Reading a nanobody interface with peptide-methionine (R)-S-oxide reductase

The target, a bacterial peptide-methionine (R)-S-oxide reductase: MKKDKEYWKKNLDKMSYEVLRNAATEMPFSGKYNMFFDNGLYKCKGCGNVLFDSKSKFDSGCGWPSFDECIKGSIIYKEDNSLNRKRTEILCSNCDGHLGHVFDDGPTETGLRYCVNSASLNFKKD

The starting binder, a 114-residue nanobody: DVQLQESGGGLVQAGGSLRLSCAASGSTSFILAMGWWRQAPGKEREFVARISRGGRTTLADSVKGRFTISIDSAENTLALQMNRLKPEDTAVYYCFALNNGRYWGQGTQVTVSS

Predicted structure:
Amino acid sequence: MKKDKEYWKKNLDKMSYEVLRNAATEMPFSGKYNMFFDNGLYKCKGCGNVLFDSKSKFDSGCGWPSFDECIKGSIIYKEDNSLNRKRTEILCSNCDGHLGHVFDDGPTETGLRYCVNSASLNFKKD
Amino acid sequence: DVQLQESGGGLVQAGGSLRLSCAASGSTSFILAMGWWRQAPGKEREFVARISRGGRTTLADSVKGRFTISIDSAENTLALQMNRLKPEDTAVYYCFALNNGRYWGQGTQVTVSS
């Protein structure tokens, strides 16, 4: 899915635009999905692509929504060498919107922690 | 999609050793972790070992000190070295990969005779 900058500015609130299109990070503990554990699906706020199932969500204590597994085919991974760290950036596979990063320090069976900005997500209750 | 092919299974006597391999092909440019699960007859599939893209390894308590997991990142080939095998290690061993979801191999039989 390809759209120009004006489409995204028109269709997204400011924080979601900055996260999805400019790779901003919301402040820790500020996002509405940080301590939110209702059953349902998490979709890309930019394009509606289904990204995570609530069954994969866990409390990491890190201040951002955390998931231990993504929906099959939903994520693009990119190396991110910013901030003097080697991190793996995660993007929506449909619109290339920035979601956050994935780490290998997760406590569950996958060992993964998808650390995602709430501003990049819309939740759909079951 | 990622395709996984296990090899190296077989019959071995208790106390012996066996080395499993798993070759990954297809869309392998960004595999976050690879590992092994096993399933004995009549039991649920259980975690054995995992190695992340960054080299972090995790082993199940039941195999710590006996099994070693490694990956040849140039060949996308996963290995499980199994030493001091016991009859209770008898199972089908499945390679798995984490990318955009979980991908499973077809499994390779390991049988440890007493």

The target site combines strand residues, including Y77, E79, V102 and Y114, with loops at E69 to G73 and D104 to L112. Numbering runs sequentially along each chain, without an antibody scheme. All structures and outcomes here are computed, and none is measured. Each design is built from and compared with the incumbent, the best design so far.

Binder Y103, at the end of CDR3, rests against target K72. After Y103P, how well does this binder bind?

Prediction: Probably far less well than before. The model cannot place it reliably on the target. Proline removes the aromatic ring and restricts the backbone, and either change could unsettle CDR3.

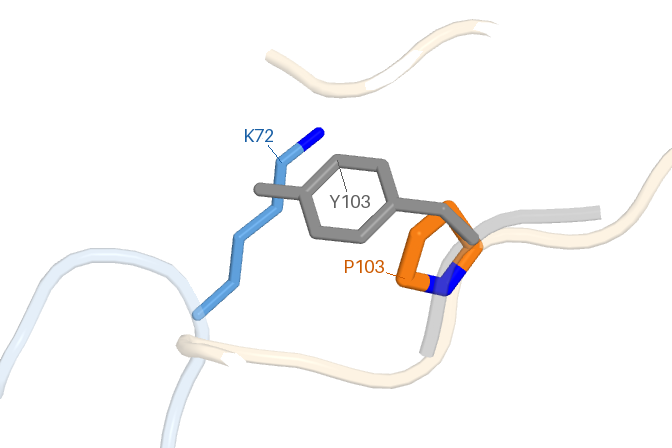
Y103P near target K72, with the old side chain gray, the new one orange and target residues blue. Here and below, any dashes link polar atoms that lie close in one sampled model; the text counts only contacts that most of the models share.

Binder N100, in CDR3, touches target G73 and I75 and hydrogen-bonds to their backbones. Does binding get worse or better with N100V?

Prediction: Much worse, most likely. No dependable binding arrangement emerges. Valine is nonpolar and branches close to the backbone, which may suit this spot beside the target's main chain poorly.

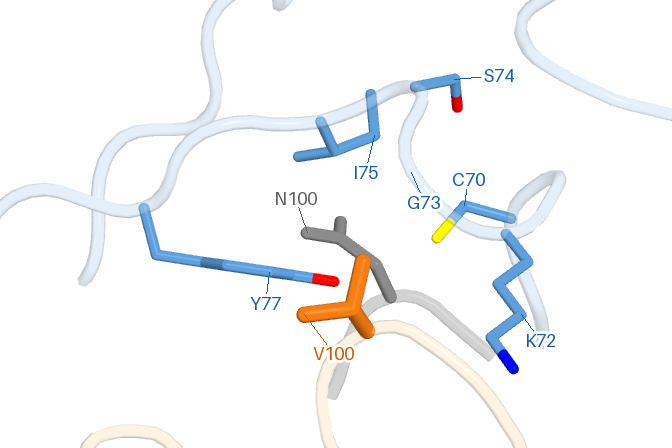
N100V with target G73, I75 and Y77.

Binder T57, in CDR2, has no stable contact. In CDR3, L98 touches target T110 and L112, and the N99 backbone hydrogen-bonds to target Y77. Is binding enhanced by T57I/L98Y/N99K?

Prediction: Yes, enhanced, and this becomes the incumbent. Y98 lies against target E69, L112 and Y114, hydrogen-bonding to Y114 and the C70 backbone. The K99 backbone bonds to target Y77 and Y114, while I57 makes no lasting contact. Binder N100 loses target I75, and binder R50 loses its bond to target T110. Tyrosine's reach and hydroxyl plausibly help, but the three substitutions share the credit.

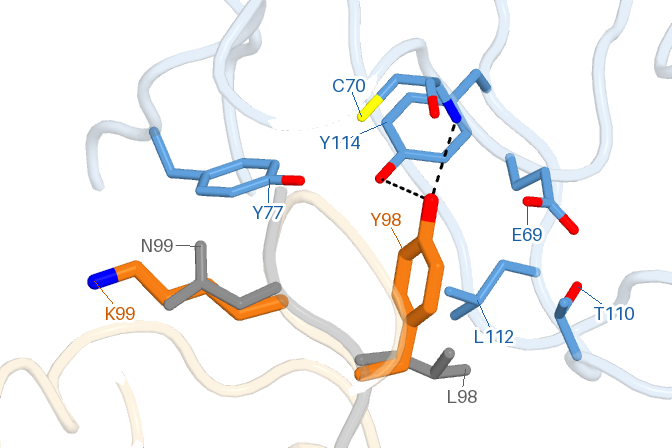
L98Y and N99K with target E69, C70, Y77, L112 and Y114.

Binder S52, in CDR2, hydrogen-bonds to target D104, while Y98 and K99 make the contacts just described. If we introduce S52T/Y98N/K99L, should we expect the binder to improve?

Prediction: No, expect a steep decline. The binder's placement becomes uncertain. Asparagine is probably too short to span the tyrosine's contacts, though the other substitutions may also contribute.

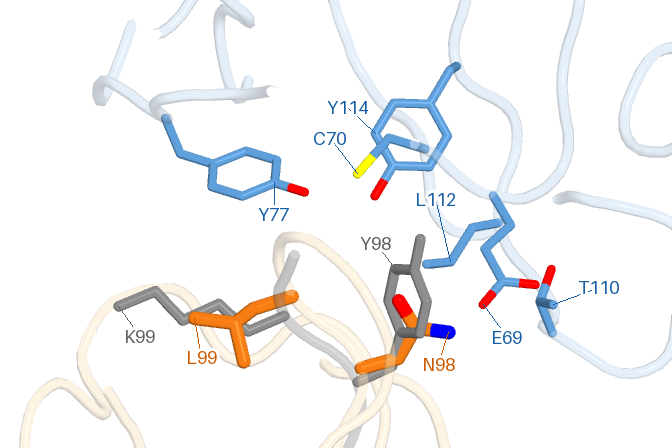
Y98N and K99L with target E69, C70, Y77, L112 and Y114.

In the incumbent, binder R53 of CDR2 forms a salt bridge with target E79. After R53H, how well does this binder bind?

Prediction: Probably much less well. H53 keeps no consistent contact. Histidine is shorter and mostly uncharged at neutral pH, so the lost charge pair is the likely cause.

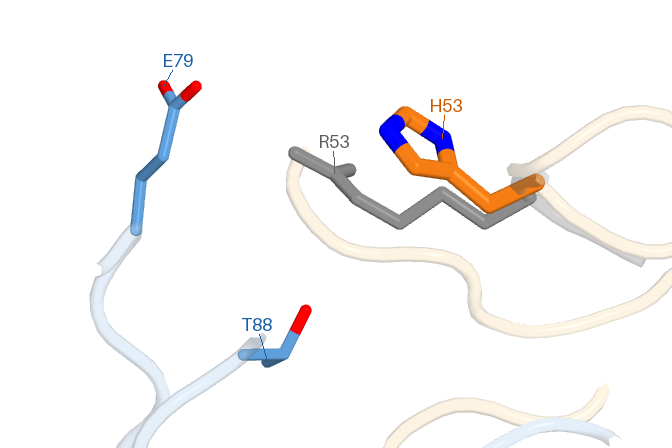
R53H with target E79 and T88.

Binder F30, in CDR1, lies against target Y77, K78, E79 and T88. Y98 bonds to target C70 and Y114, and G101 in CDR3 grazes target K72. Does binding get worse or better with F30Y/Y98F/G101S?

Prediction: Far worse, most likely. The model finds no convincing complex. Phenylalanine lacks the hydroxyl that Y98 offers for hydrogen bonding, but an added hydroxyl at 30 or lost glycine flexibility could matter too.

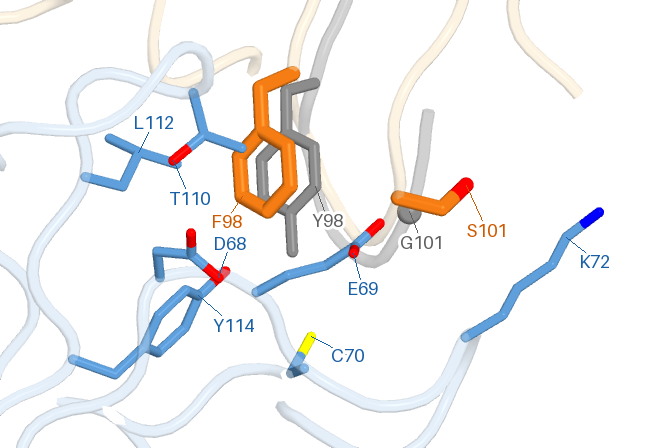
Y98F and G101S with target E69, C70, K72, L112 and Y114.

Binder S29, in CDR1, has no regular contact with the target. Is binding enhanced by S29D?

Prediction: Yes, enhanced, and D29 joins the incumbent. The aspartate makes no stable contact either, so contacts do not explain the gain. An effect on loop shape or overall charge is possible.

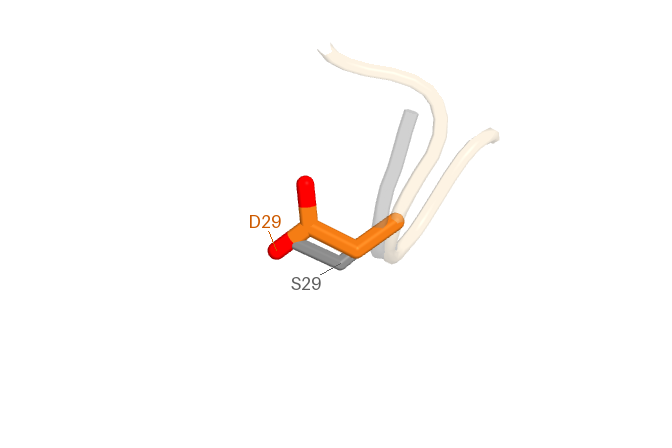
S29D, with no target residue close enough to be drawn.

Binder N100 now holds target G73 through a hydrogen bond between their backbones. If we introduce N100I, should we expect the binder to improve?

Prediction: No, expect a decline. I100 touches target G73 and Y77, but the backbone bond disappears, and binder Y103 leaves target K72. As with valine, a branched nonpolar side chain seems to disturb the fit of CDR3.

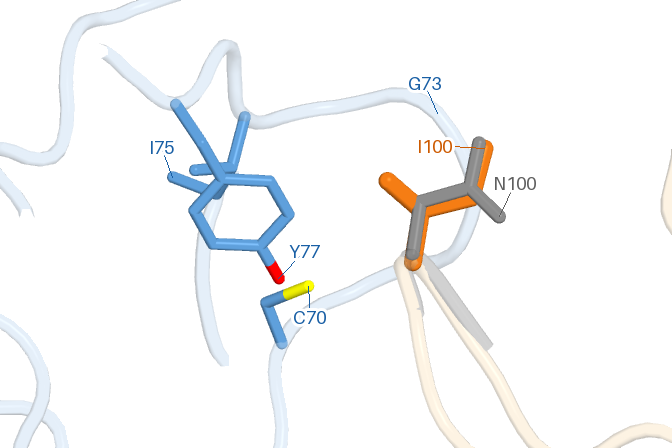
N100I with target G73, I75 and Y77.

Binder R50, in CDR2, hydrogen-bonds to the target E109 backbone and touches T110 and G111. Binder G101 has no firm contact, and Y103 meets target K72. After R50K/G101R/Y103R, how well does this binder bind?

Prediction: Probably far less well. No reliable placement is found. New arginines near target K72 might be repelled by it, but this design cannot separate the three substitutions.

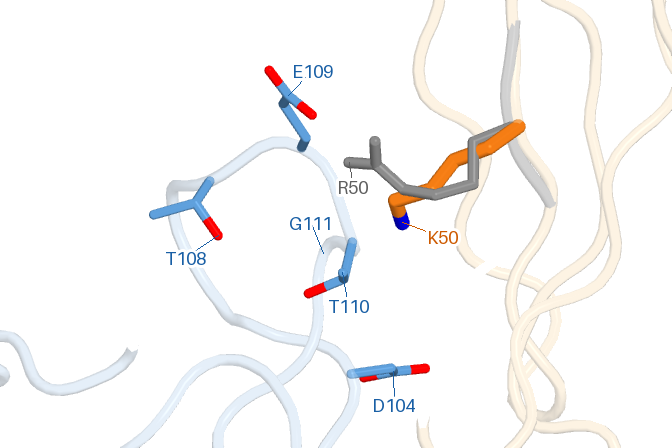
R50K laid onto the earlier design's pose, with target E109, T110 and G111.

Binder F30 covers target Y77 to E79 and T88, R53 pairs with target E79, and Y98 bonds to target C70 and Y114. Does binding get worse or better with F30N/R53Y/Y98F?

Prediction: Much worse, most likely. The modelled complex is too uncertain to read. A ring, a positive charge and a hydroxyl disappear from their positions together, and any of these losses could be responsible.

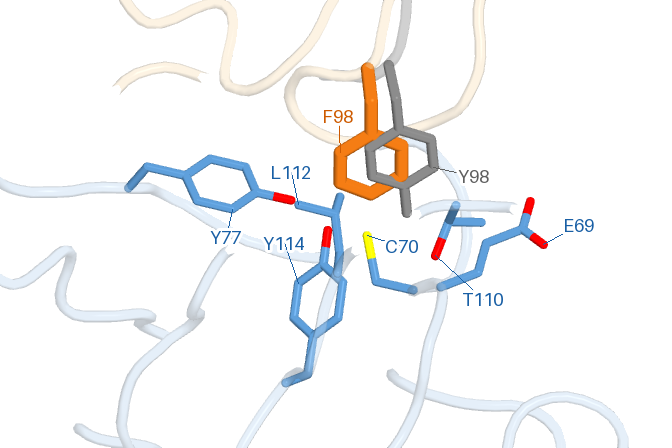
Y98F with target E69, C70, L112 and Y114.

Binder F30 sits against the target's Y77 strand, R50 bonds to the target E109 backbone, and Y98 spans target E69, C70, L112 and Y114. Is binding enhanced by F30W/R50L/Y98D?

Prediction: No, greatly diminished. W30 keeps the phenylalanine's contacts, but L50 touches only target T110 and D98 only target L112. Binder F47 gains contact with target E109, while binder R53 and R102 lose salt bridges to target E79 and E109. Lost hydrogen bonds and an aspartate near acidic target E69 are plausible causes.

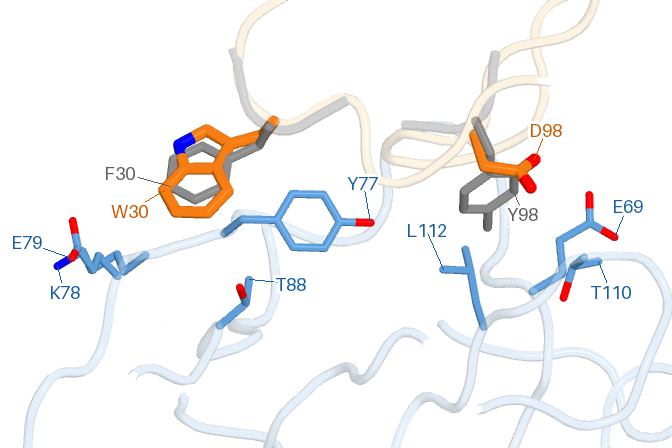
F30W and Y98D with target E69, Y77, E79, T88 and L112.

Binder L32, in CDR1, nestles against target Y77, V102 and L112. If we introduce L32F, should we expect the binder to improve?

Prediction: No, expect a large decline. The binder has no well-defined position. Phenylalanine is hydrophobic like leucine, but its rigid ring may be too bulky for this patch.

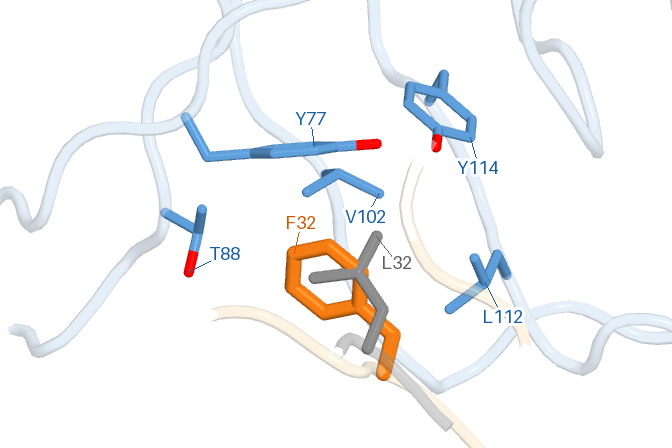
L32F with target Y77, V102 and L112.

Binder Y98 touches target E69, L112 and Y114 and hydrogen-bonds to Y114 and the C70 backbone. After Y98K, how well does this binder bind?

Prediction: Probably much less well. K98 forms a salt bridge with target E69, still touches L112 and still bonds to Y114, but loses the C70 bond and the packing against Y114. The new charge pair apparently cannot replace a broad ring tipped with a hydroxyl.

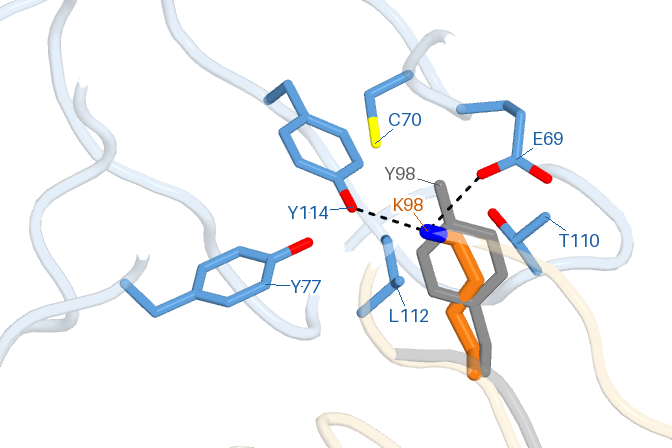
Y98K with target E69, C70, L112 and Y114.

Binder L32 contacts the largely nonpolar patch of target Y77, V102 and L112. Does binding get worse or better with L32A?

Prediction: Far worse, most likely. The model settles on no trustworthy arrangement. Alanine's lone methyl group probably leaves a gap where leucine reaches the target.

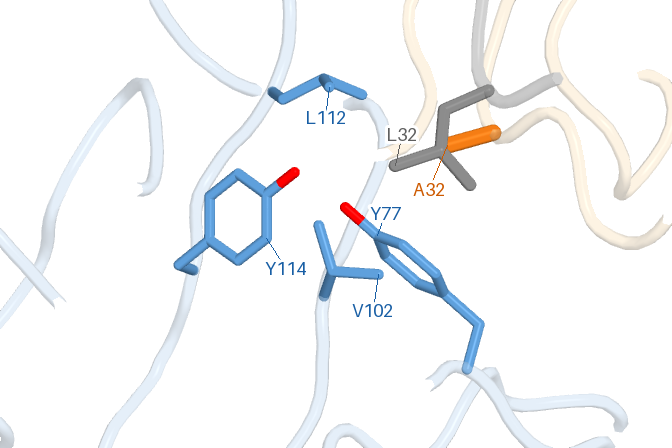
L32A with target Y77, V102 and L112.

Binder I57 has no stable contact, while the backbones of K99 and N100 bond to target Y77 and G73 respectively. Is binding enhanced by I57A/K99N/N100S?

Prediction: No, sharply diminished. Both backbone bonds survive, S100 adds hydrogen bonds to target Y77 and the I75 backbone, and A57 has no lasting contact. These contacts do not explain the decline, and extra hydrogen bonds evidently do not guarantee a better prediction.

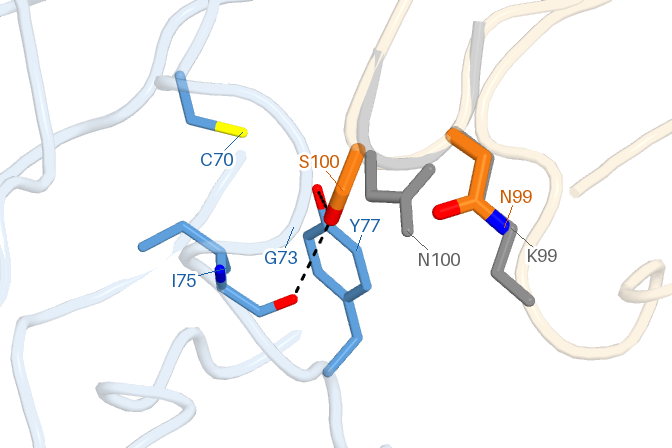
N100S and K99N with target G73, I75 and Y77.

The side chain of binder L32 meets target Y77, V102 and L112. If we introduce L32N, should we expect the binder to improve?

Prediction: No, expect a decline. N32 hydrogen-bonds to target Y77 and touches L112 but loses V102. Binder R53 gains a bond to target T88, while binder Y98 loses its bond to target Y114. Asparagine resembles leucine in shape, which may explain why it costs less than alanine or phenylalanine.

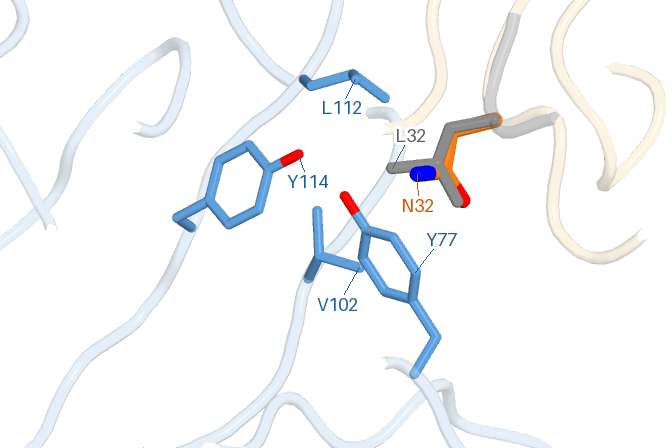
L32N with target Y77, V102 and L112.

Binder A33, in CDR1, only brushes target T110. After A33L, how well does this binder bind?

Prediction: Probably better than before, and L33 joins the incumbent. It reaches target L112, although framework W37 of the binder loses contact with target E109. The larger side chain likely extends the hydrophobic surface that binder L32 and Y98 present to target L112.

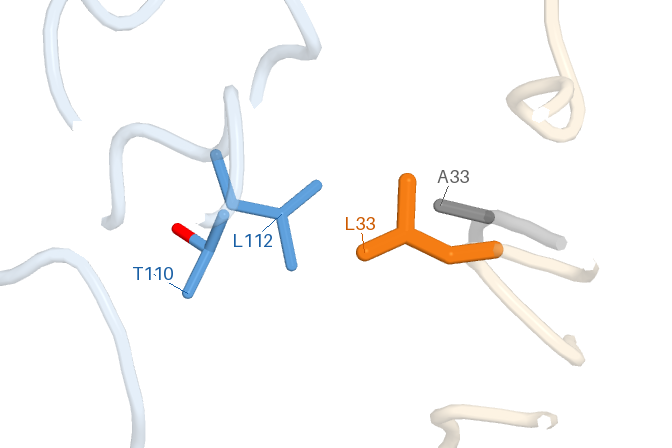
A33L with target T110 and L112.

Now beside L33, binder L32 still touches target Y77, V102 and L112. Does binding get worse or better with L32V?

Prediction: Much worse, most likely. The binder cannot be positioned with confidence. Valine is shorter and branches earlier, suggesting that this spot needs leucine's reach and shape as well as its nonpolar character.

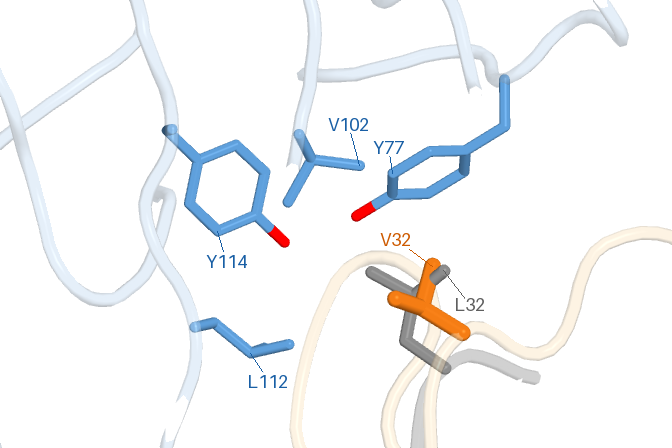
L32V with target Y77, V102 and L112.

Binder R50 hydrogen-bonds to the target E109 backbone and leans on T110. Is binding enhanced by R50K?

Prediction: No, essentially unaltered, so the incumbent keeps R50. Lysine loses the T110 contact but preserves the backbone bond, which may be the part that matters. This suggests that the CDR3 substitutions drive the decline of R50K/G101R/Y103R, although that design starts from an earlier incumbent.

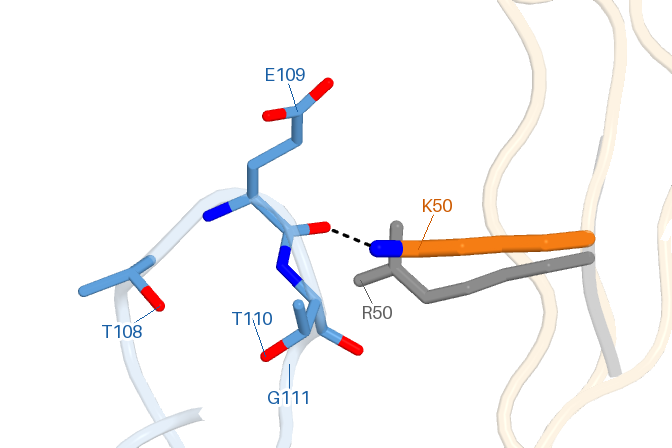
R50K with target T108, E109, T110 and G111.

The best design overall carries S29D/A33L/T57I/L98Y/N99K. It is predicted to bind far better than the starting nanobody, with a confidently modelled interface.

Its sequence: DVQLQESGGGLVQAGGSLRLSCAASGSTDFILLMGWWRQAPGKEREFVARISRGGRITLADSVKGRFTISIDSAENTLALQMNRLKPEDTAVYYCFAYKNGRYWGQGTQVTVSS

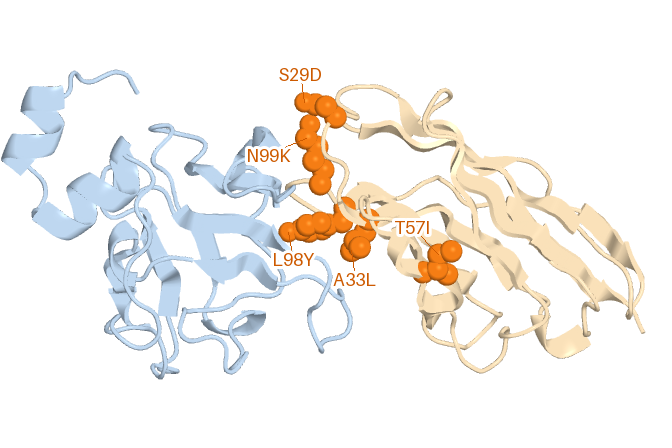
The final complex, with the target pale blue, the binder pale orange and side chains that differ from the start as orange spheres.

For this target, the predictions favor a closely fitted hydrophobic center: binder leucines at 32 and 33 over target L112, with L32 also reaching target Y77 and V102. Tyrosine is favored at binder 98, where it both packs and hydrogen-bonds around target C70 and Y114. Binder F30 covers the Y77 strand, though it is never varied alone.

Around that center, they favor arginine at binder 53 for target E79, arginine or lysine at 50 for the target E109 backbone, and asparagine at 100 beside target G73. Binder S52 and R56 hold target D104, and binder R102 pairs with target E69, but their individual importance is untested. D29 is favored for reasons the contacts leave open, and I57 and K99 only as part of a group.

The predictions argue against larger, smaller or polar replacements for binder L32, lysine at 98, histidine at 53, valine or isoleucine at 100, and proline at 103.